User: The target is a polymerase nucleotidyl transferase domain-containing protein from Eubacteriales: MTDHRAWAKMLAEKALARFGARVWFMGLQGSVRRGAATESSDIDFVLILDRLDTADLSAYRELVRSMPDSEKACGFVSGRKELLAWPRADLFQFYHDTEALYGSLSEVGALLCPQDARGALHMGAANVYHAACHSFLFEDASANLPALYKAAFFVLQAQAFAASGVYCEDAAALERHLPDADSRAVLAGRGQKAFTPQEAPEHYALLVRWAGAVLRGFGED
The starting minibinder is: NEELVRELARQLRFFRFFFPSIDQELFARLSARLIRRIARGEFTEEQARRQVRRLQRAFVWHWGDR

Predicted starting complex, target first:
């Protein structure tokens, strides 16, 4: 089994050797960060340079390709100014889902406000609501439920944060901070990998009801 | 195999509804190309699933195995 954290430390050392003081931040995301990685997991490594051009991308690609199991490498790369200008709803989740290996995201944290989490919640709920309705009417409804619940998971993270100020990194934390029975039921649906056509209507009723309620919370505001 | 190809094509098609702001035409074109490569047998099942995740993450950085 790949030692994913040792892998990330090795890439971080190579990046520091190649880019030196130009490295602004390096970090980990995803299942490796959470300690839930399996052999099939990607290694979600973050590199932020003071500035980024295609020569930098070529150099970084060579570093990644020099790693064992390089096909598992994935992640986010950016220049500092581009990251600081990232859409705030996405930057909100980026900030909370990234463990630092080098440097700090404190400058990112200073840009964020409660409105950014509410923006992520609003847009995410609308997307899930629309996707659920469309899928029920026009698609293979039961086959699409895993993707709907996966998308809903990100919305639940924003919902819990808006309600409690706590960013929940996994299902266990969400269970403790979600505000109502429907949101907890949506979380439970994330644990299910396959759905029969017979059970699908109940899941769609839940998803539409939950996402609709979130949307109505933004109405009249 | 045909079942895997159908599953992954469905996943790519449905992905676009969660993220309407991505370049829909580019994503659709890249998806079709990837599906053709998978259908030709260029990948094992694990490799094909990884390629689909990589394409999705090229447009939405956080879509990974979260």
């Amino acid at each position: 089994m790949t030692d994913h954290r040792a892998w990330a430390k090795m890439l971080a050392e190579k990046a520091l050797a190649r880019f030196g003081a130009r490295v602004w931040f390096m970090g980990l995301q995803g299942s490796v960060r959470r300690g839930a990685a399996t052999e099939s997991s990607d290694i979600d490594f973050v590199l932020i340079l003071d500035r980024l051009d295609t020569a930098d991308l070529s150099a970084y690609r060579e570093l990644v390709r020099s790693m064992p199991d390089s096909e598992k490498a994935c992640g986010f790369v950016s220049g500092r100014k581009e990251l600081l200008a990232w859409p705030r709803a996405d930057l909100f989740q980026f900030y909370h889902d990234t463990e630092a290996l080098y440097g700090s995201l404190s400058e990112v944290g200073a840009l964020l406000c409660p409105q950014d989490a509410r923006g992520a919640l609003h847009m995410g709920a609308a997307n899930v609501y629309h996707a659920a309705c469309h899928s029920f009417l026009f698609e293979d409804a039961s086959a699409n439920l895993p993707a709907l619940y996966k998308a809903a998971f990100f919305v639940l993270q924003a919902q819990a944060f808006a309600a409690s100020g706590v960013y929940c990194e996994d299902a266990a934390a969400l269970e403790r901070h979600l505000p109502d029975a429907d949101s907890r039921a949506v979380l439970a649906g994330r644990g299910q990998k396959a759905f029969t056509p017979q059970e699908a209507p109940e899941h769609y009723a839940l998803l539409v009801r939950w996402a609709g309620a979130v949307l109505r919370g933004f109405g009249e505001d | 195999n045909e079942e895997l190809v159908r599953e992954l094509a469905r996943q790519l098609r449905f992905f676009r509804f969660f993220f309407p702001s991505i370049d829909q035409e580019l994503f659709a074109r890249l998806s079709a190309r990837l599906i053709r490569r998978i259908a030709r047998g260029e990948f094992t099942e694990e490799q094909a699933r990884r390629q689909v995740r990589r394409l999705q993450r090229a447009f939405v950085w956080h879509w990974g195995d979260r």
How does it sit?

Advisor: Binder helix 1 lays F14, F17 and F18 on a largely nonpolar patch around target A131, A147 and L148. Helix 3 turns arginines toward the target's acidic D42 and D44 and nearby backbone. The binder's tail, W61 to R66, touches target residues including F76, K150 and F154. All structures and outcomes here are computed rather than measured, so real binding may differ.

User: If the starting baseline acquires R66K, which way does binding move?

Advisor: Probably nowhere; the prediction stays flat. At the binder's tip, lysine keeps arginine's salt bridge to target D97 and its packing against F153 and F154, adding a hydrogen bond to Q157. The long, positive side chains seem interchangeable here, and the baseline keeps R66.

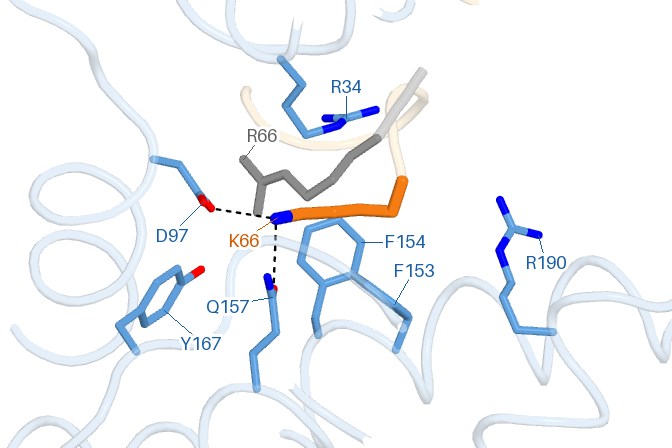
R66K, with the old side chain gray, the new one orange, and target residues including D97, F154 and Q157 blue. Here and below, any dashes link polar atoms that lie close in one sampled model; the discussion ignores those that don't recur across predictions.

User: Is R50H+R54K+R66I deleterious to binding?

Advisor: Yes, it is predicted to be. In the baseline, R50 pairs with target D42, R54 bonds to the backbone of target E71 and A73, and R66 pairs with target D97. Losing salt bridges may be the cost, but the variant has no reliable placement to confirm that.

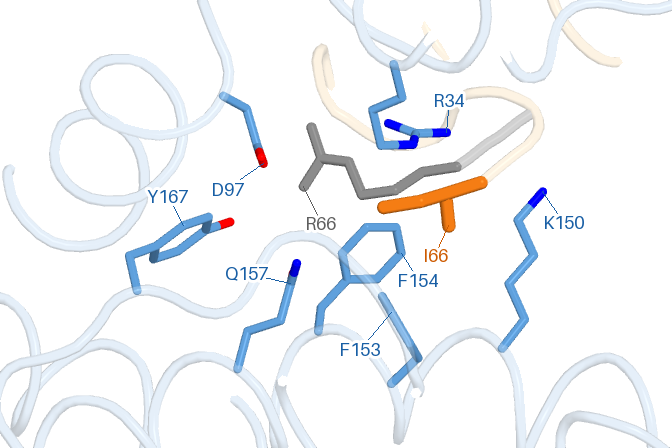
R66I near target R34, D97, F153 and F154.

User: Is F17V+R54H+D65E a gain, a loss or neutral?

Advisor: Neutral, as modelled, so it is not kept. V17 still touches target A131 and H134, H54 trades arginine's backbone bonds for a hydrogen bond to target D42, and E65 loses aspartate's bonds to target S31 and S41. New contacts may offset the lost ones.

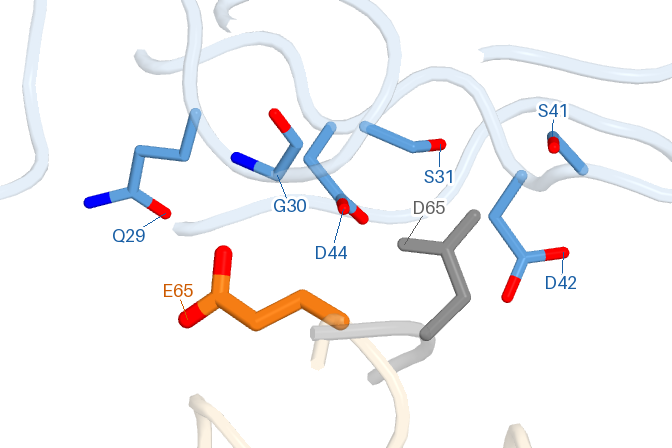
D65E beside target S31, S41 and D44.

User: Where does R10V+F14Y take binding?

Advisor: Downward, the prediction says. Valine cannot make the side-chain hydrogen bonds R10 offers target A143 and N144, and tyrosine brings a hydroxyl to F14's mostly nonpolar site. Either could hurt, but the new arrangement is too uncertain to tell.

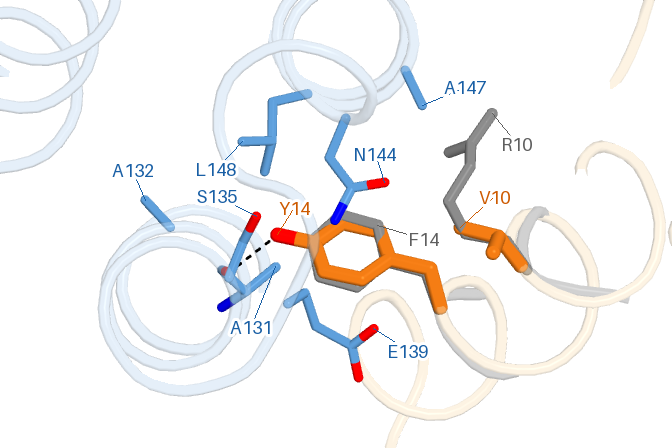
R10V+F14Y with target A131, S135, N144 and L148.

User: Is F18L deleterious?

Advisor: No; it is predicted to be highly advantageous, and becomes the baseline. In helix 1, leucine keeps phenylalanine's packing against target A131, A147 and L148, while giving up A151 and a backbone bond to N127. The smaller, branched side chain may fit this patch more comfortably, though the contacts alone do not explain so large a gain.

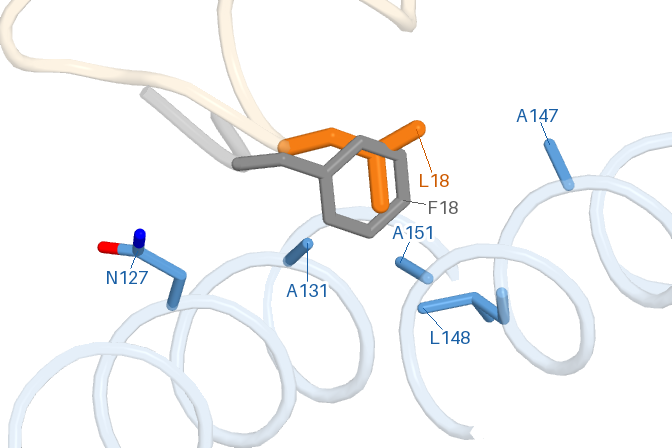
F18L among target N127, A131, A147, L148 and A151.

User: How would you label F17W+H62E+W63S?

Advisor: A large predicted loss, with no dependable bound structure. Baseline F17 rests on target H134, H62 on target F154, and W63 across target K150, A151 and F154. Serine removes most of that tryptophan surface, a plausible cause, although the other swaps may contribute.

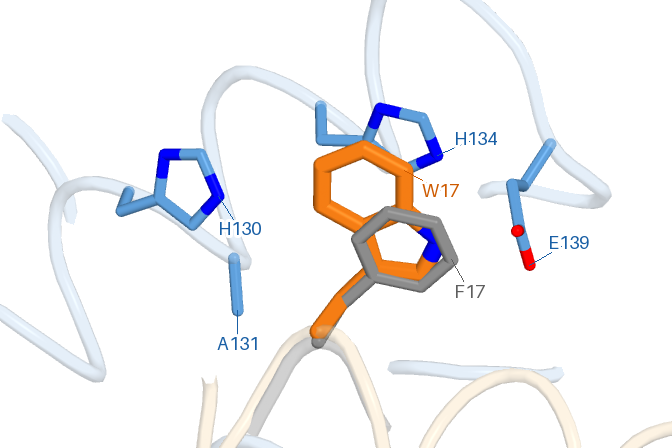
F17W beside target H130, A131 and H134.

User: If the baseline acquires only F14Y, which way does binding go?

Advisor: Most likely down, by the prediction. Tyrosine keeps the ring's contacts with target A131, S135, N144, A147 and L148, and adds a hydrogen bond to the A131 backbone. Taking a hydroxyl out of water may cost more than that bond repays.

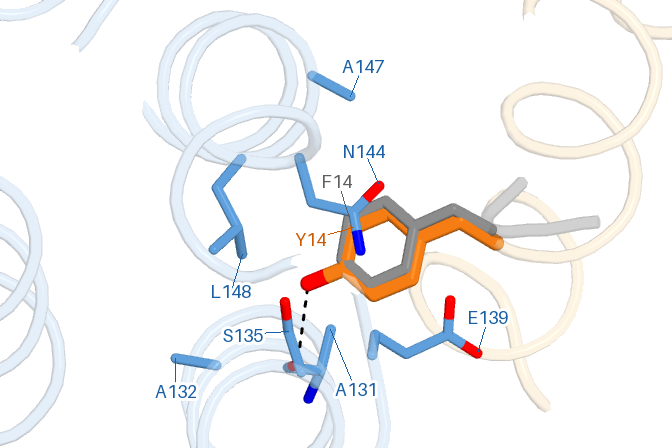
F14Y among target A131, S135, N144, A147 and L148.

User: Does R13E+F17V+L18F harm binding?

Advisor: Yes, it is expected to. R13's salt bridge with target E139 gives way to neighbouring negative charges. V17 still touches target H134, but F18 sits toward target N127 and V128, away from A147 and L148. Both repulsion and undoing the leucine swap probably count.

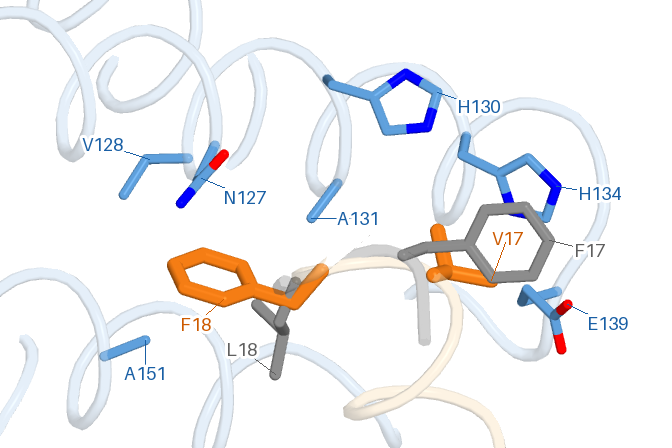
L18F+F17V with target N127, V128, A131 and H134.

User: Gain, loss or neutral for F14A+E46D+D65P?

Advisor: A large computed loss. Alanine abandons F14's broad packing and only grazes target N144, while proline loses D65's hydrogen bonds to target S31 and S41. Binder position 46 is marginal before and after, so the other swaps are the likelier causes.

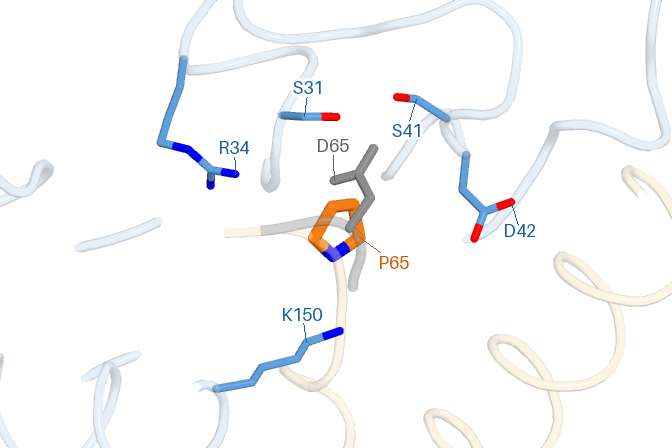
D65P beside target S31, R34 and S41.

User: Which direction does binding take with R54K+R57K?

Advisor: Upward, as predicted, and this pair joins the baseline. On helix 3, K54 preserves the bonds to the backbone of target E71 and A73. K57 pairs with both target D42 and D44, where the preceding baseline's arginine reaches only D44. That may explain the gain, though this step does not separate the swaps.

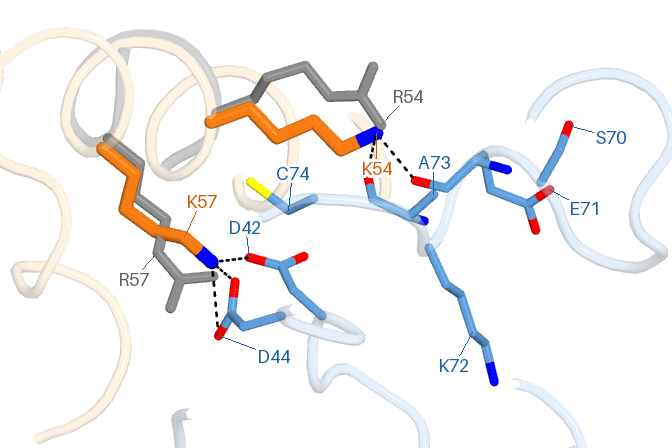
R54K+R57K with target D42, D44, E71 and A73.

User: Is F14R+W63F deleterious?

Advisor: Yes, severely so in the prediction. Arginine puts a charge where F14 meets target A131, A147 and L148, and phenylalanine offers less surface than W63 around target K150 and F154. Burying a charge is probably costly, but the variant cannot be placed with confidence.

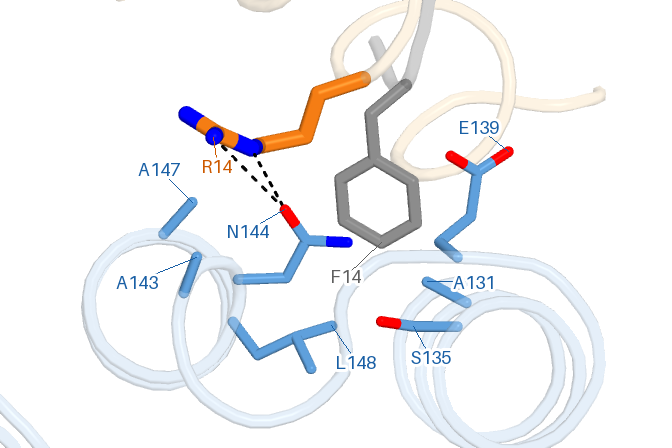
F14R near target A131, E139, A147 and L148.

User: What label fits E46H+R53L+W63K?

Advisor: Loss, and a large one as modelled. H46 gains packing against target S40, but L53 forfeits arginine's salt bridge to target D42. K63 bonds to target Q93 and stays on F154, yet loses tryptophan's contacts with A147, K150 and A151. Binder W61 and H62 also shed contacts, suggesting a wider disturbance of the tail.

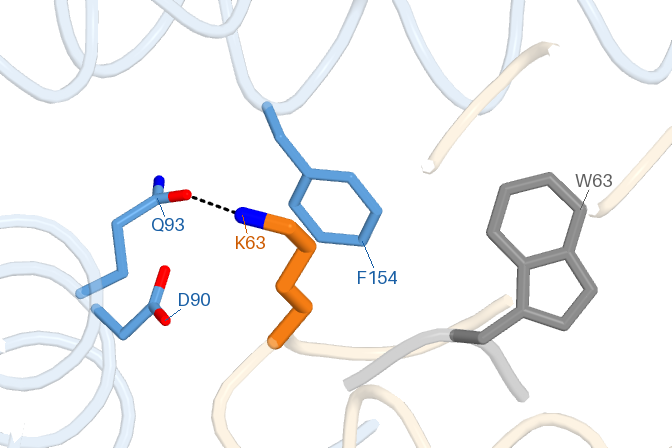
W63K with target D90, Q93 and F154, the old binder laid onto the new pose.

User: Suppose the baseline acquires R50M+K57N+D65P. Where does binding move?

Advisor: Sharply downward is the expectation. M50 and N57 still touch target K72 and C74 respectively, but their predecessors' salt bridges to D42 and D44 vanish. P65 replaces hydrogen bonding with packing against target S41 and D42. This acidic region seems to need positive partners, though proline may share the blame.

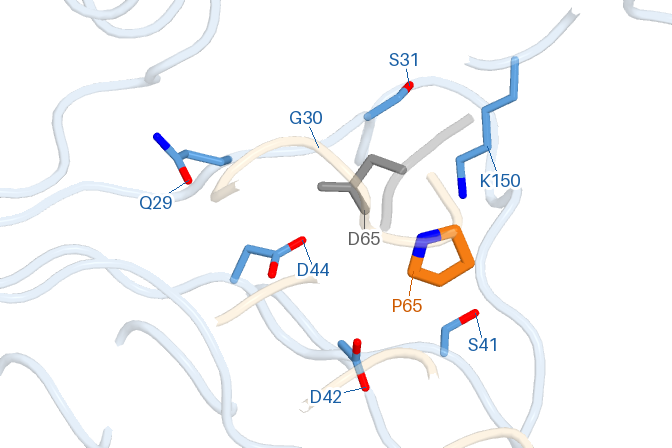
D65P among target S31, S41, D42 and D44.

User: Is F14M+L18R+R66D harmful to binding?

Advisor: Yes, the predicted harm is large, and no trustworthy pose emerges. Arginine brings charge to L18's nonpolar site at target A131, A147 and L148, methionine removes the neighbouring F14 ring, and aspartate cannot pair with target D97 as R66 does. Their shares are unresolved.

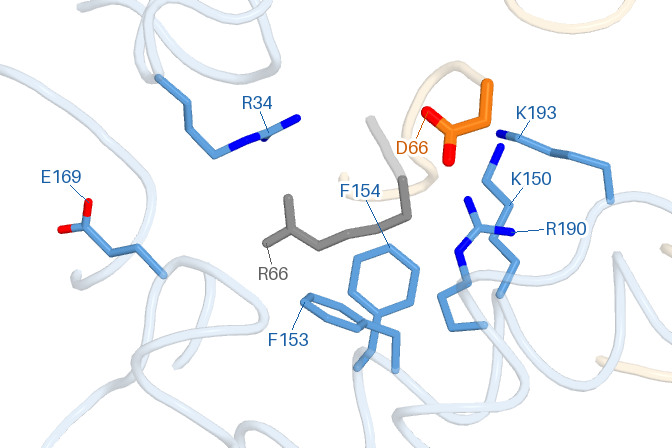
R66D with target R34, K150 and R190, the variant laid onto the earlier design's pose.

User: Is F14W+K54L+R66F a gain, a loss or neutral?

Advisor: A heavy predicted loss. Tryptophan may be too bulky for F14's site, leucine cannot make K54's bonds to target E71 and A73, and phenylalanine lacks the charge R66 offers target D97. These are inferences from the baseline, because the variant's position is uncertain.

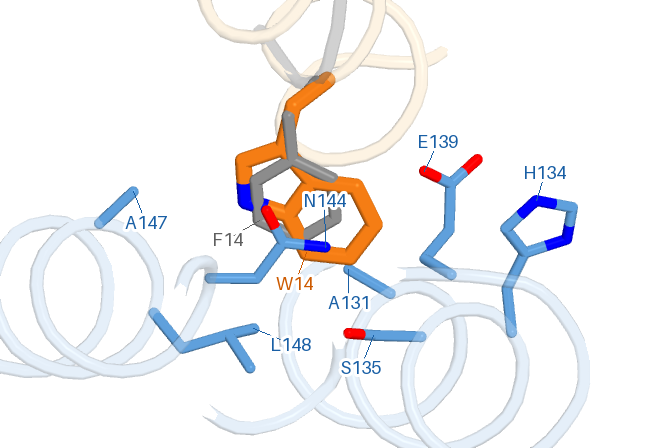
F14W among target A131, H134, S135 and L148.

User: Which way does W63I+R66E send binding?

Advisor: Downward, going by the prediction. Isoleucine retains only target F154 from tryptophan's broad footprint. E66 loses arginine's salt bridge to target D97 and merely brushes R34, S41, K150 and R190. The tail appears to lose grip at both positions.

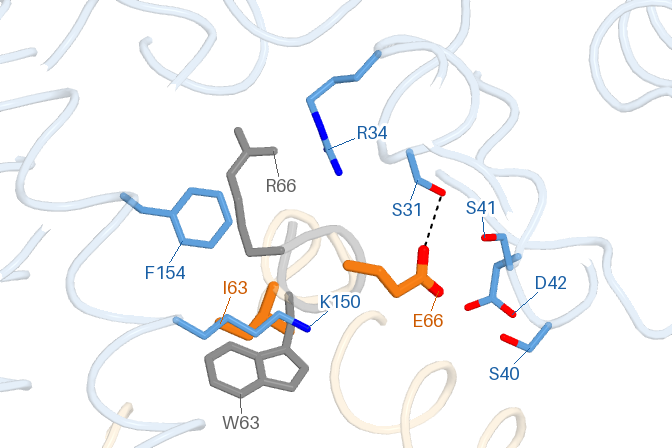
W63I+R66E with target R34, S41, K150 and F154.

User: Is F14M+H62P+R66D deleterious?

Advisor: Yes, as computed. M14 keeps much of phenylalanine's packing but misses target A147, and P62 nearly loses histidine's contact with target F154. D66 pairs with target R34 in place of arginine's partner D97. Thinner packing could be responsible, but no swap is isolated.

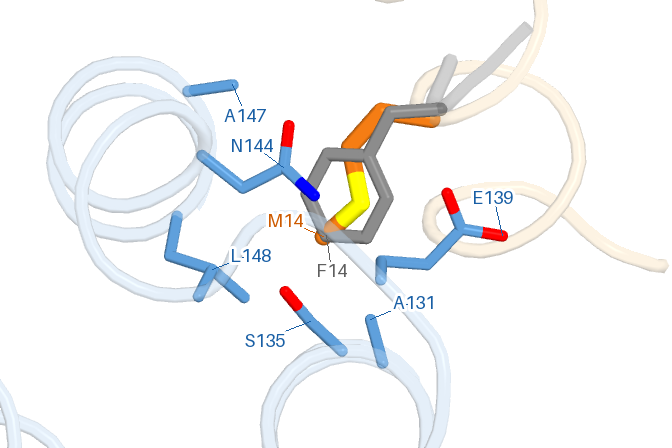
F14M among target A131, S135, N144, A147 and L148.

User: How would you label F17Y+W61N+R66D?

Advisor: A predicted gain, making it the baseline. Y17 keeps the contact with target H134. N61 gives up tryptophan's packing against target Q93 and F94, but stays on F76 and hydrogen-bonds to Q29. D66 loses the link to target D97, avoids arginine's like-charge approach to target R34, and forms salt bridges with target K150 and R190. That pairing may help, but R66D also appears in losing steps, so the credit belongs to the combination.

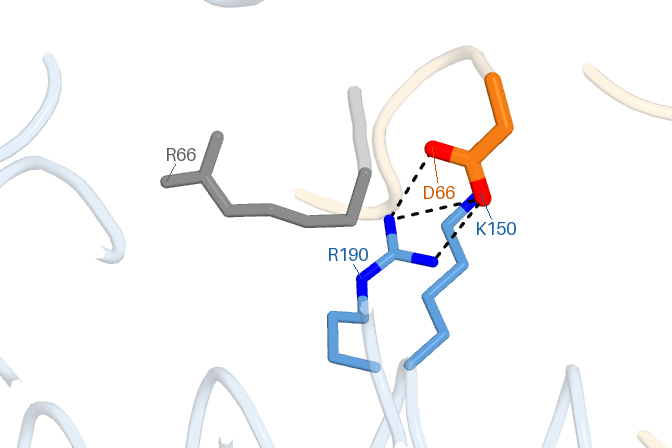
R66D with target K150 and R190, the old binder laid onto the new pose.

User: Which design ranks best overall?

Advisor: The one carrying F17Y+F18L+R54K+R57K+W61N+R66D, which is predicted to bind far better than the start: NEELVRELARQLRFFRYLFPSIDQELFARLSARLIRRIARGEFTEEQARRQVRKLQKAFVNHWGDD

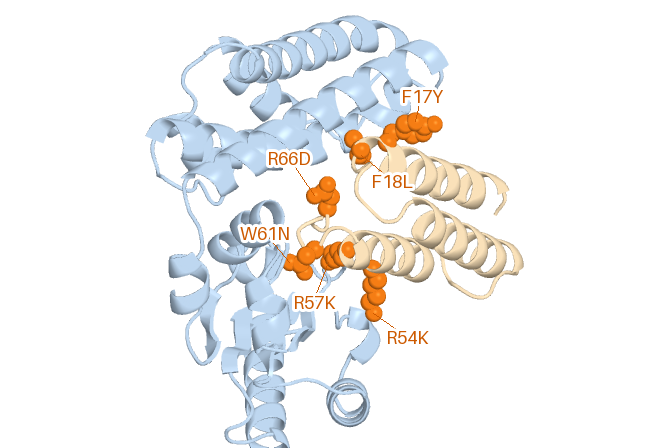
The whole final complex, target pale blue and binder pale orange, with side chains that differ from the start as orange spheres.

User: What does this target want from a binder?

Advisor: On helix 1, the predictions favor well-fitted nonpolar side chains against target A131, A147 and L148: phenylalanine at 14 and leucine at 18, both supported by single swaps. Every variant replacing F14 fares worse. Position 17 seems more tolerant, while R10 and R13 supply polar contacts to target N144 and E139.

On helix 3, they favor positive residues at 50, 53 and 57 facing target D42 and D44, with lysines at 54 and 57 preferred as a pair over arginines.

In the tail, they favor W63 spread across target K150, A151 and F154, with H62 beside it and D65 able to hydrogen-bond to target S31. Position 61 can be small and polar, and 66 can carry either charge when it finds a partner, at least in the combinations seen.

The predictions argue against charge or a hydroxyl in the nonpolar patch, stripping helix 3 of positive charge, shrinking W63, and proline at 62 or 65, though most of those warnings rest on combined swaps.